# Side chains at the interface of a minibinder and a YfiR family protein

The starting design is a 66-residue minibinder that lies across helices and a neighbouring strand of its target, a YfiR family protein from Burkholderiales. The target sequence may represent a single domain of that protein.

Target sequence: MDLVTRLLAILRRMLAPLAGVWLMMAGPAHAAEPLEYAVKAAYLAKFPAYVEWPSEAFATPTSPVVVCVVGDDPFGPLLDEALATQQVQGRPMVARRMKAVNRDSGCHIVFFGGNARDEGLRSALVVTDSPSGGGVINFVLRDKRVRFTVDDEAAAQNGLAISSKLLSVALSVKPRGQRG

Starting design: SIEIVFNEPEDDLLKYYGRFLDENDNELSFLVLEKLKEGDIVYYQPPLKSGKIKKWIVKNNKIIKE

All structures and binding outcomes here are computed predictions, and none comes from an experiment.

The binder's first helix gathers F30, L33 and E34 around target L35, joined by I4 from the first strand. A binder loop lays L13, L14 and Y16 on a largely hydrophobic surface that includes target V39, Y43 and V169, while its D11 and D12 pair with target K165 and K46, respectively. Binder Y17, R19 and E27 meet a basic stretch formed by target K144, R145 and R147.

Each round makes one or more replacements in the best design so far and is judged against that design.

## The binding loop and the first helix

Round 1 makes D11N, which is predicted to impair binding. The loop aspartate forms a salt bridge with target K165. Asparagine is similar in size but neutral, so loss of that attraction is the likely cause, although the variant cannot be placed reliably on the target.

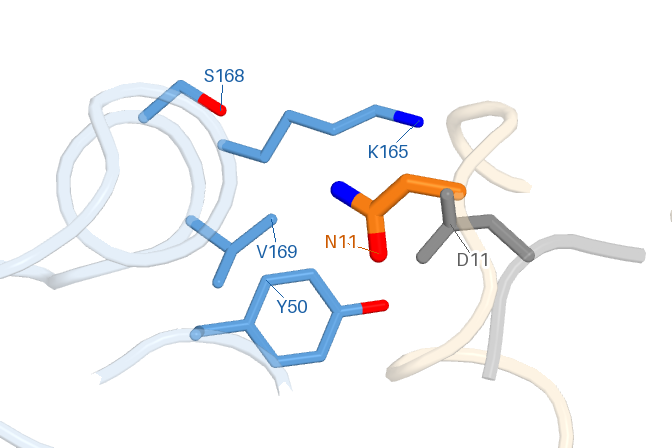
Binder D11N near target Y50, K165 and V169, with the old side chain in gray, the new one in orange and target residues in blue. Here and below, any dashes link polar atoms that lie close in one sampled model; a bond that most other predictions lack is treated as absent in the text.

In round 2, E34V gives a poorer predicted binder. From the binder helix, glutamate rests against target E33, P34 and L35 and hydrogen bonds to the backbone of L35. Valine's position is uncertain, but its side chain cannot make that bond and is less suited to a helix. Either could contribute.

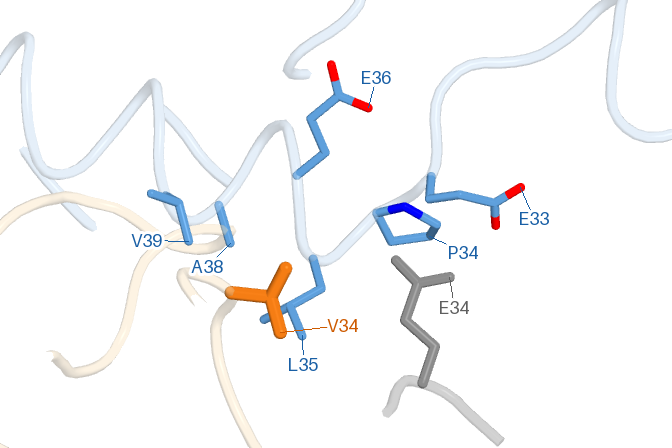
Binder E34V, overlaid on the earlier pose, beside target E33, P34 and L35.

Round 3 combines L13K+E27D+E34P and is predicted to bind far worse. Binder L13 sits among target Y43, Y50, L166 and V169, and E27, in another loop, pairs with target R145. No dependable pose emerges for the variant. Lysine brings charge to a hydrophobic site, aspartate shortens the reach to the arginine, and proline removes the hydrogen-bonding side chain of E34 and may distort the helix. These possible costs cannot be separated.

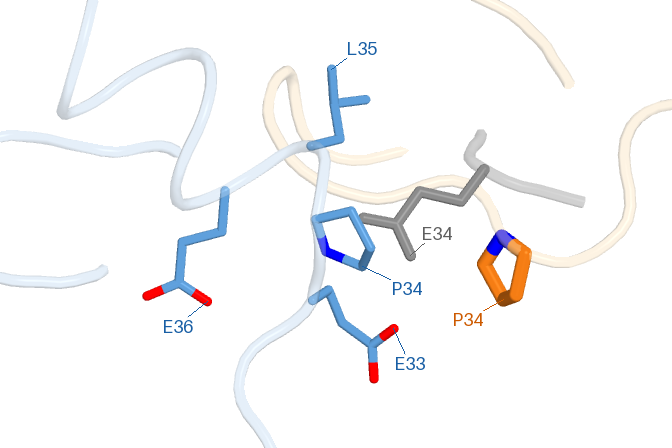
Binder E34P, superimposed on the earlier pose, with target E33 through E36.

D11T+L14A+L33M, in round 4, is a much poorer predicted binder. Beforehand, D11 pairs with target K165, L14 touches target V169, and L33 leans on target L35. The new contacts are unresolved. Losing a charge and trimming a leucine plausibly loosen the loop's hold, and flexible methionine may fit less snugly on the helix.

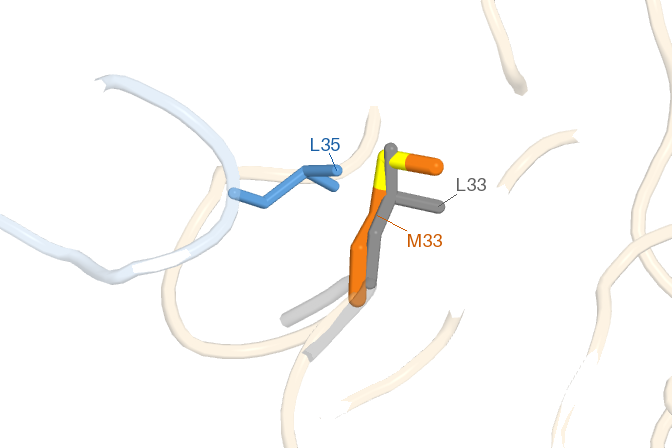
Binder L33M, placed in the earlier pose, next to target L35.

Round 5 tests K35L in the binder helix, and the variant is predicted to bind far worse. The lysine has no persistent partner on the target and the variant has no clear pose, so the contacts do not explain the loss.

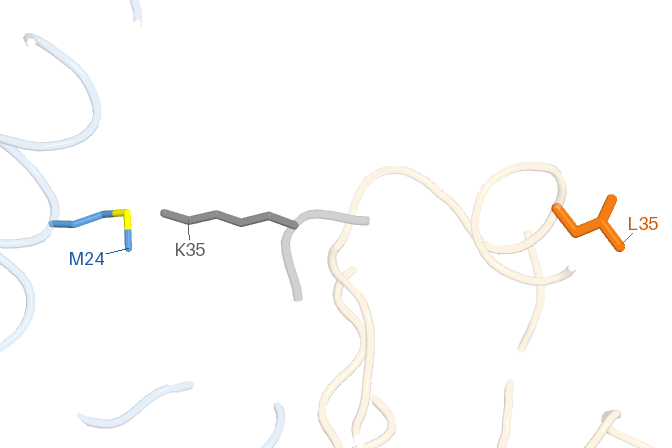
Binder K35L, overlaid on the earlier pose, with target M24.

Round 6 tests L31T in the same helix, and the variant is predicted to bind better. Neither side chain keeps a steady contact with the target in this comparison. A smaller, polar residue may suit the local surroundings, but the contacts offer no explanation. The starting design gives way to L31T as the best design so far.

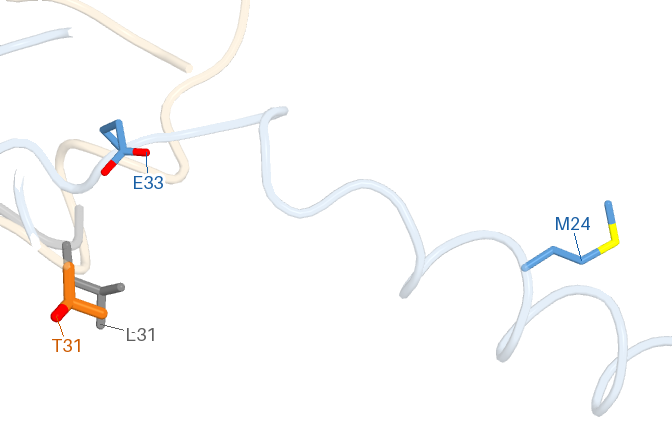
Binder L31T with target M24 and E33.

## The amino terminus and the binding loop

In round 7, I2K is predicted to impair binding severely. In the best design so far, I2 lies just ahead of the first strand and joins the cluster around target L35. The variant's placement is uncertain, but a charged lysine is probably a poor substitute for isoleucine against that leucine.

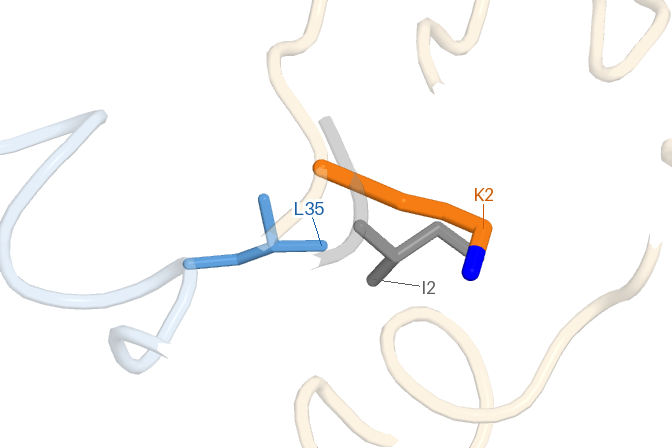
Binder I2K beside target L35.

S1M, in round 8, leaves predicted binding about the same. The terminal serine has no lasting contact, whereas methionine reaches target P34 and L78. The added packing brings no evident benefit, perhaps because holding a flexible chain end in place has its own cost. Serine stays.

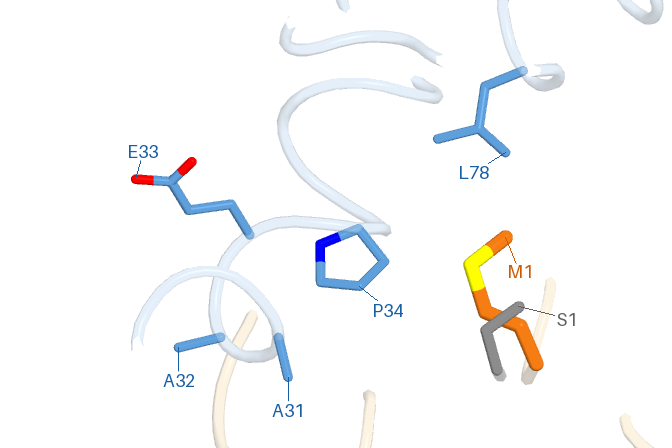
Binder S1M near target E33, P34 and L78.

Round 9 makes L13F and yields a far poorer predicted binder. The loop leucine nestles among target Y43, Y50, K165, L166 and V169, with a backbone hydrogen bond to Y43. Phenylalanine is also hydrophobic, yet the variant finds no convincing pose. This suggests that the site selects for shape and has trouble accommodating a larger, rigid ring.

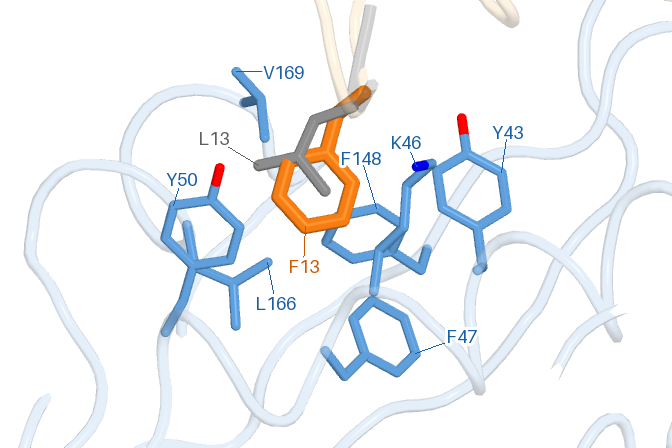
Binder L13F among target Y43, Y50, L166 and V169.

With D11T alone, the round 10 variant is predicted to bind much worse. Its geometry is unresolved, but threonine cannot reproduce the aspartate's salt bridge to target K165. Both neutral replacements at this position fare poorly, which points to the negative charge as the useful feature.

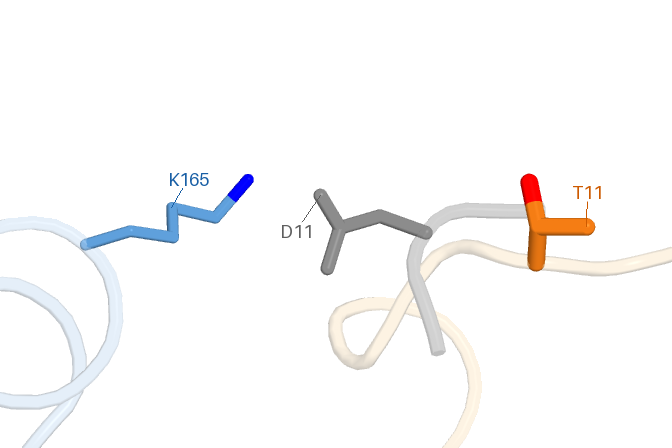
Binder D11T, superimposed on the earlier pose, near target K165.

Round 11 introduces E3K, which is predicted to improve binding. On the binder's first strand, glutamate only grazes target L35, while lysine forms a salt bridge with target E81. Reversing the charge probably helps by giving that acidic helix residue a complementary partner. E3K is carried forward with L31T.

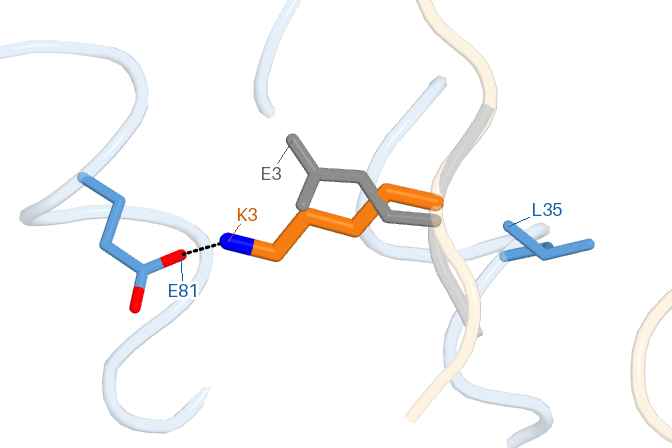
Binder E3K with target L35 and E81.

## The aromatic side chains and the target's basic stretch

In round 12, D12K+Y16S+F30I is predicted to bind far worse. Binder D12 pairs with target K46, Y16 covers target V39, A42 and Y43, and F30 spans target L35, E36, V39, L141 and V146. The variant cannot be positioned with confidence. Lysine would face a like charge, and both aromatic rings give way to smaller side chains, so any of the replacements could be responsible.

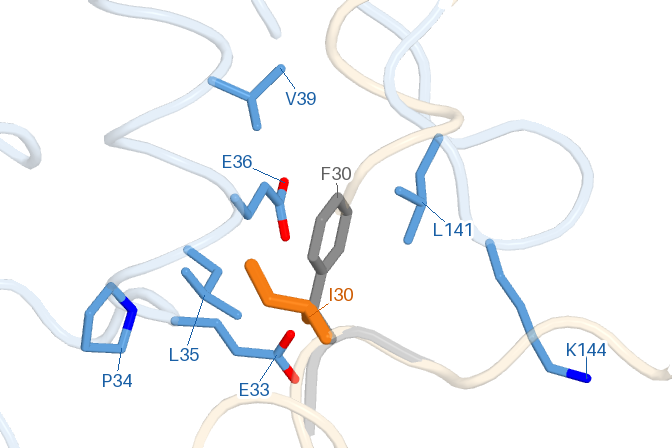
Binder F30I, set in the earlier pose, near target L35, E36, V39 and L141.

Round 13 brings together K3L+L14I+F30L, a much poorer predicted binder. Leucine at position 3 cannot keep the salt bridge to target E81. Isoleucine at 14 changes the branching next to target V169, and leucine at 30 offers less surface to bridge the target's helix and strand. With no trustworthy pose, these remain possible causes of unknown weight.

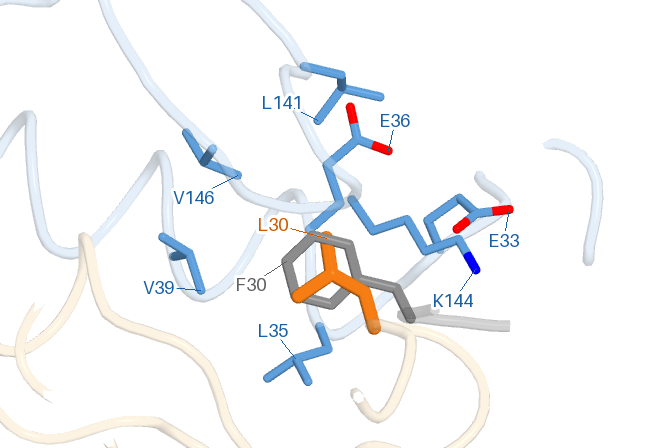
Binder F30L among target L35, V39, L141 and V146.

L13K+R19M+E27N, in round 14, is predicted to impair binding greatly. Binder R19, on the second strand, lies against target R145, so methionine might relieve a repulsion. However, E27 loses the charge that pairs with that same arginine, and lysine again replaces L13 at its hydrophobic site. The new arrangement is unclear, but any relief appears to be outweighed.

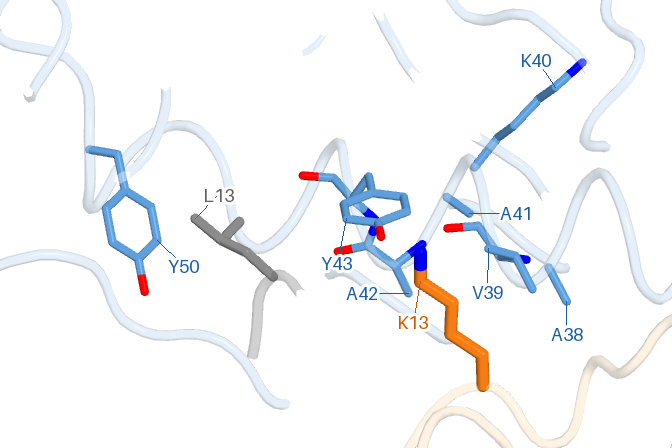
Binder L13K, overlaid on the earlier pose, with target V39, A42, Y43 and Y50.

Round 15 makes Y17L, and the design is predicted to bind far worse. The loop tyrosine rests on target R147 and hydrogen bonds to the backbone of target V169. Leucine still meets R147, touches target Y43 and makes a backbone hydrogen bond to target R145, but the link to V169 disappears and the binder shifts. Tyrosine may therefore help set the orientation of this design.

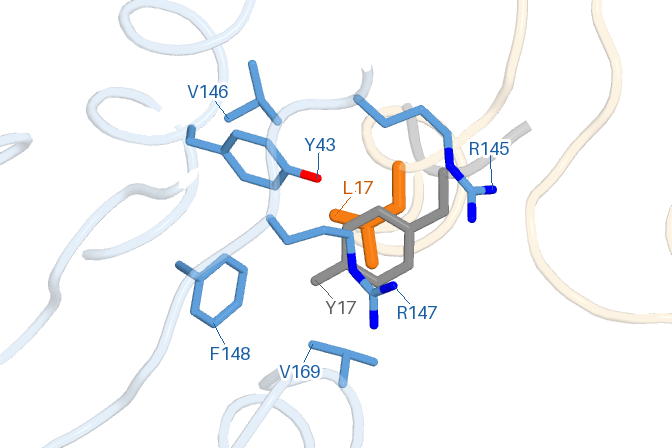
Binder Y17L near target Y43, R145, R147 and V169.

Round 16 tries E27L+L28H+F30L and gives a far poorer predicted binder. Binder E27 has a salt bridge to target R145 and a backbone hydrogen bond to target K144, which neighbouring L28 only brushes. The variant has no well-defined pose. Losing the charge pair and shrinking F30 are plausible causes, though an effect of histidine cannot be excluded.

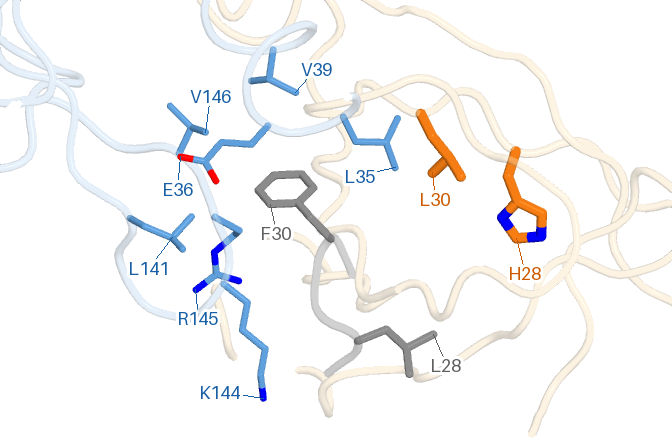
Binder F30L and L28H, superimposed on the earlier pose, with target L35, V39, L141, K144 and R145.

In round 17, Y17L+T31S+V32E is predicted to bind better. Leucine again gives up the tyrosine's bond to target V169, stays against target R147 and makes a backbone hydrogen bond to target R145. On the binder helix, T31 by now hydrogen bonds to target E33, which serine scarcely reaches. V32 has no regular contact, while glutamate just touches target K144 and may add some electrostatic attraction.

Because Y17L alone is predicted to be strongly unfavourable, the helix replacements appear to offset or alter its effect. Neither is tested alone, and their faint contacts do not fully explain the gain. All three replacements are kept.

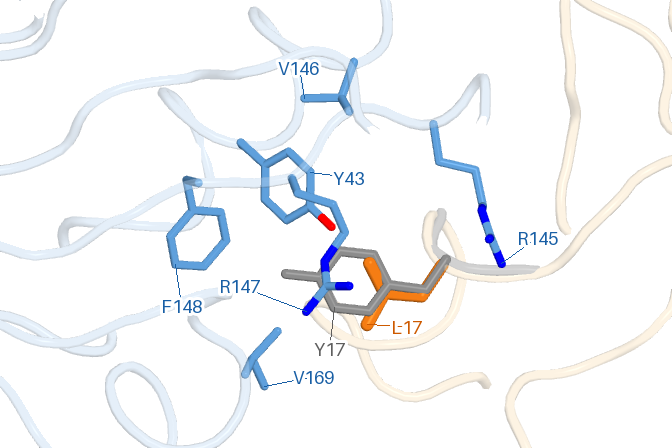
Binder Y17L beside target Y43, R145, R147 and V169.

## The whole interface

The best design overall comes from round 17. It differs from the start by E3K+Y17L+L31S+V32E, is a far better predicted binder, and has a confidently modelled interface.

Final design: SIKIVFNEPEDDLLKYLGRFLDENDNELSFSELEKLKEGDIVYYQPPLKSGKIKKWIVKNNKIIKE

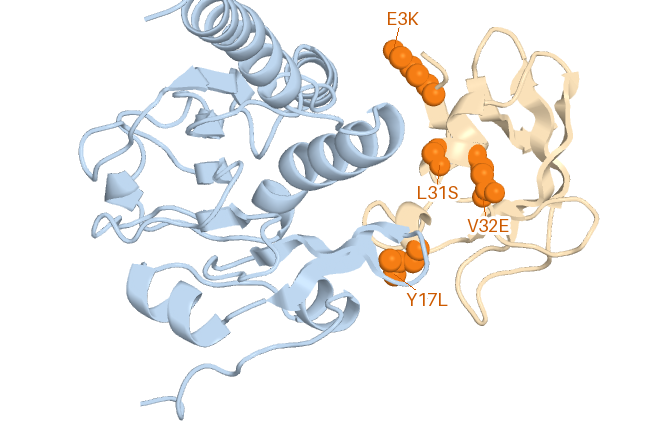
The final complex, with the target in pale blue, the binder in pale orange and side chains that differ from the start as orange spheres.

The predictions favor hydrophobic cover on two parts of this target. Around target L35 sit binder I2, I4, L33 and F30, whose ring also reaches the target strand. On the surface around target Y43 and V169 sit binder L13, L14 and Y16, with leucine preferred to phenylalanine at 13. Single replacements support I2 and L13, while the case for the others rests on contacts or combined replacements.

Around these patches, the predictions favor complementary polar side chains: binder K3 for target E81, D12 for target K46, E27 for target R145, and E34 for the backbone of target L35. Aspartate is also preferred at binder position 11, although its salt bridge is not among the final contacts. Binder position 31 favors a small polar residue, and leucine at 17 is favored only in the company of S31 and E32.

The changes to avoid, by these predictions, are putting charge into the hydrophobic patches, adding bulk at binder position 13, shrinking the rings at 16 and 30, neutralizing paired charges, and exchanging binder K35 for leucine, even though that lysine has no steady partner on the target.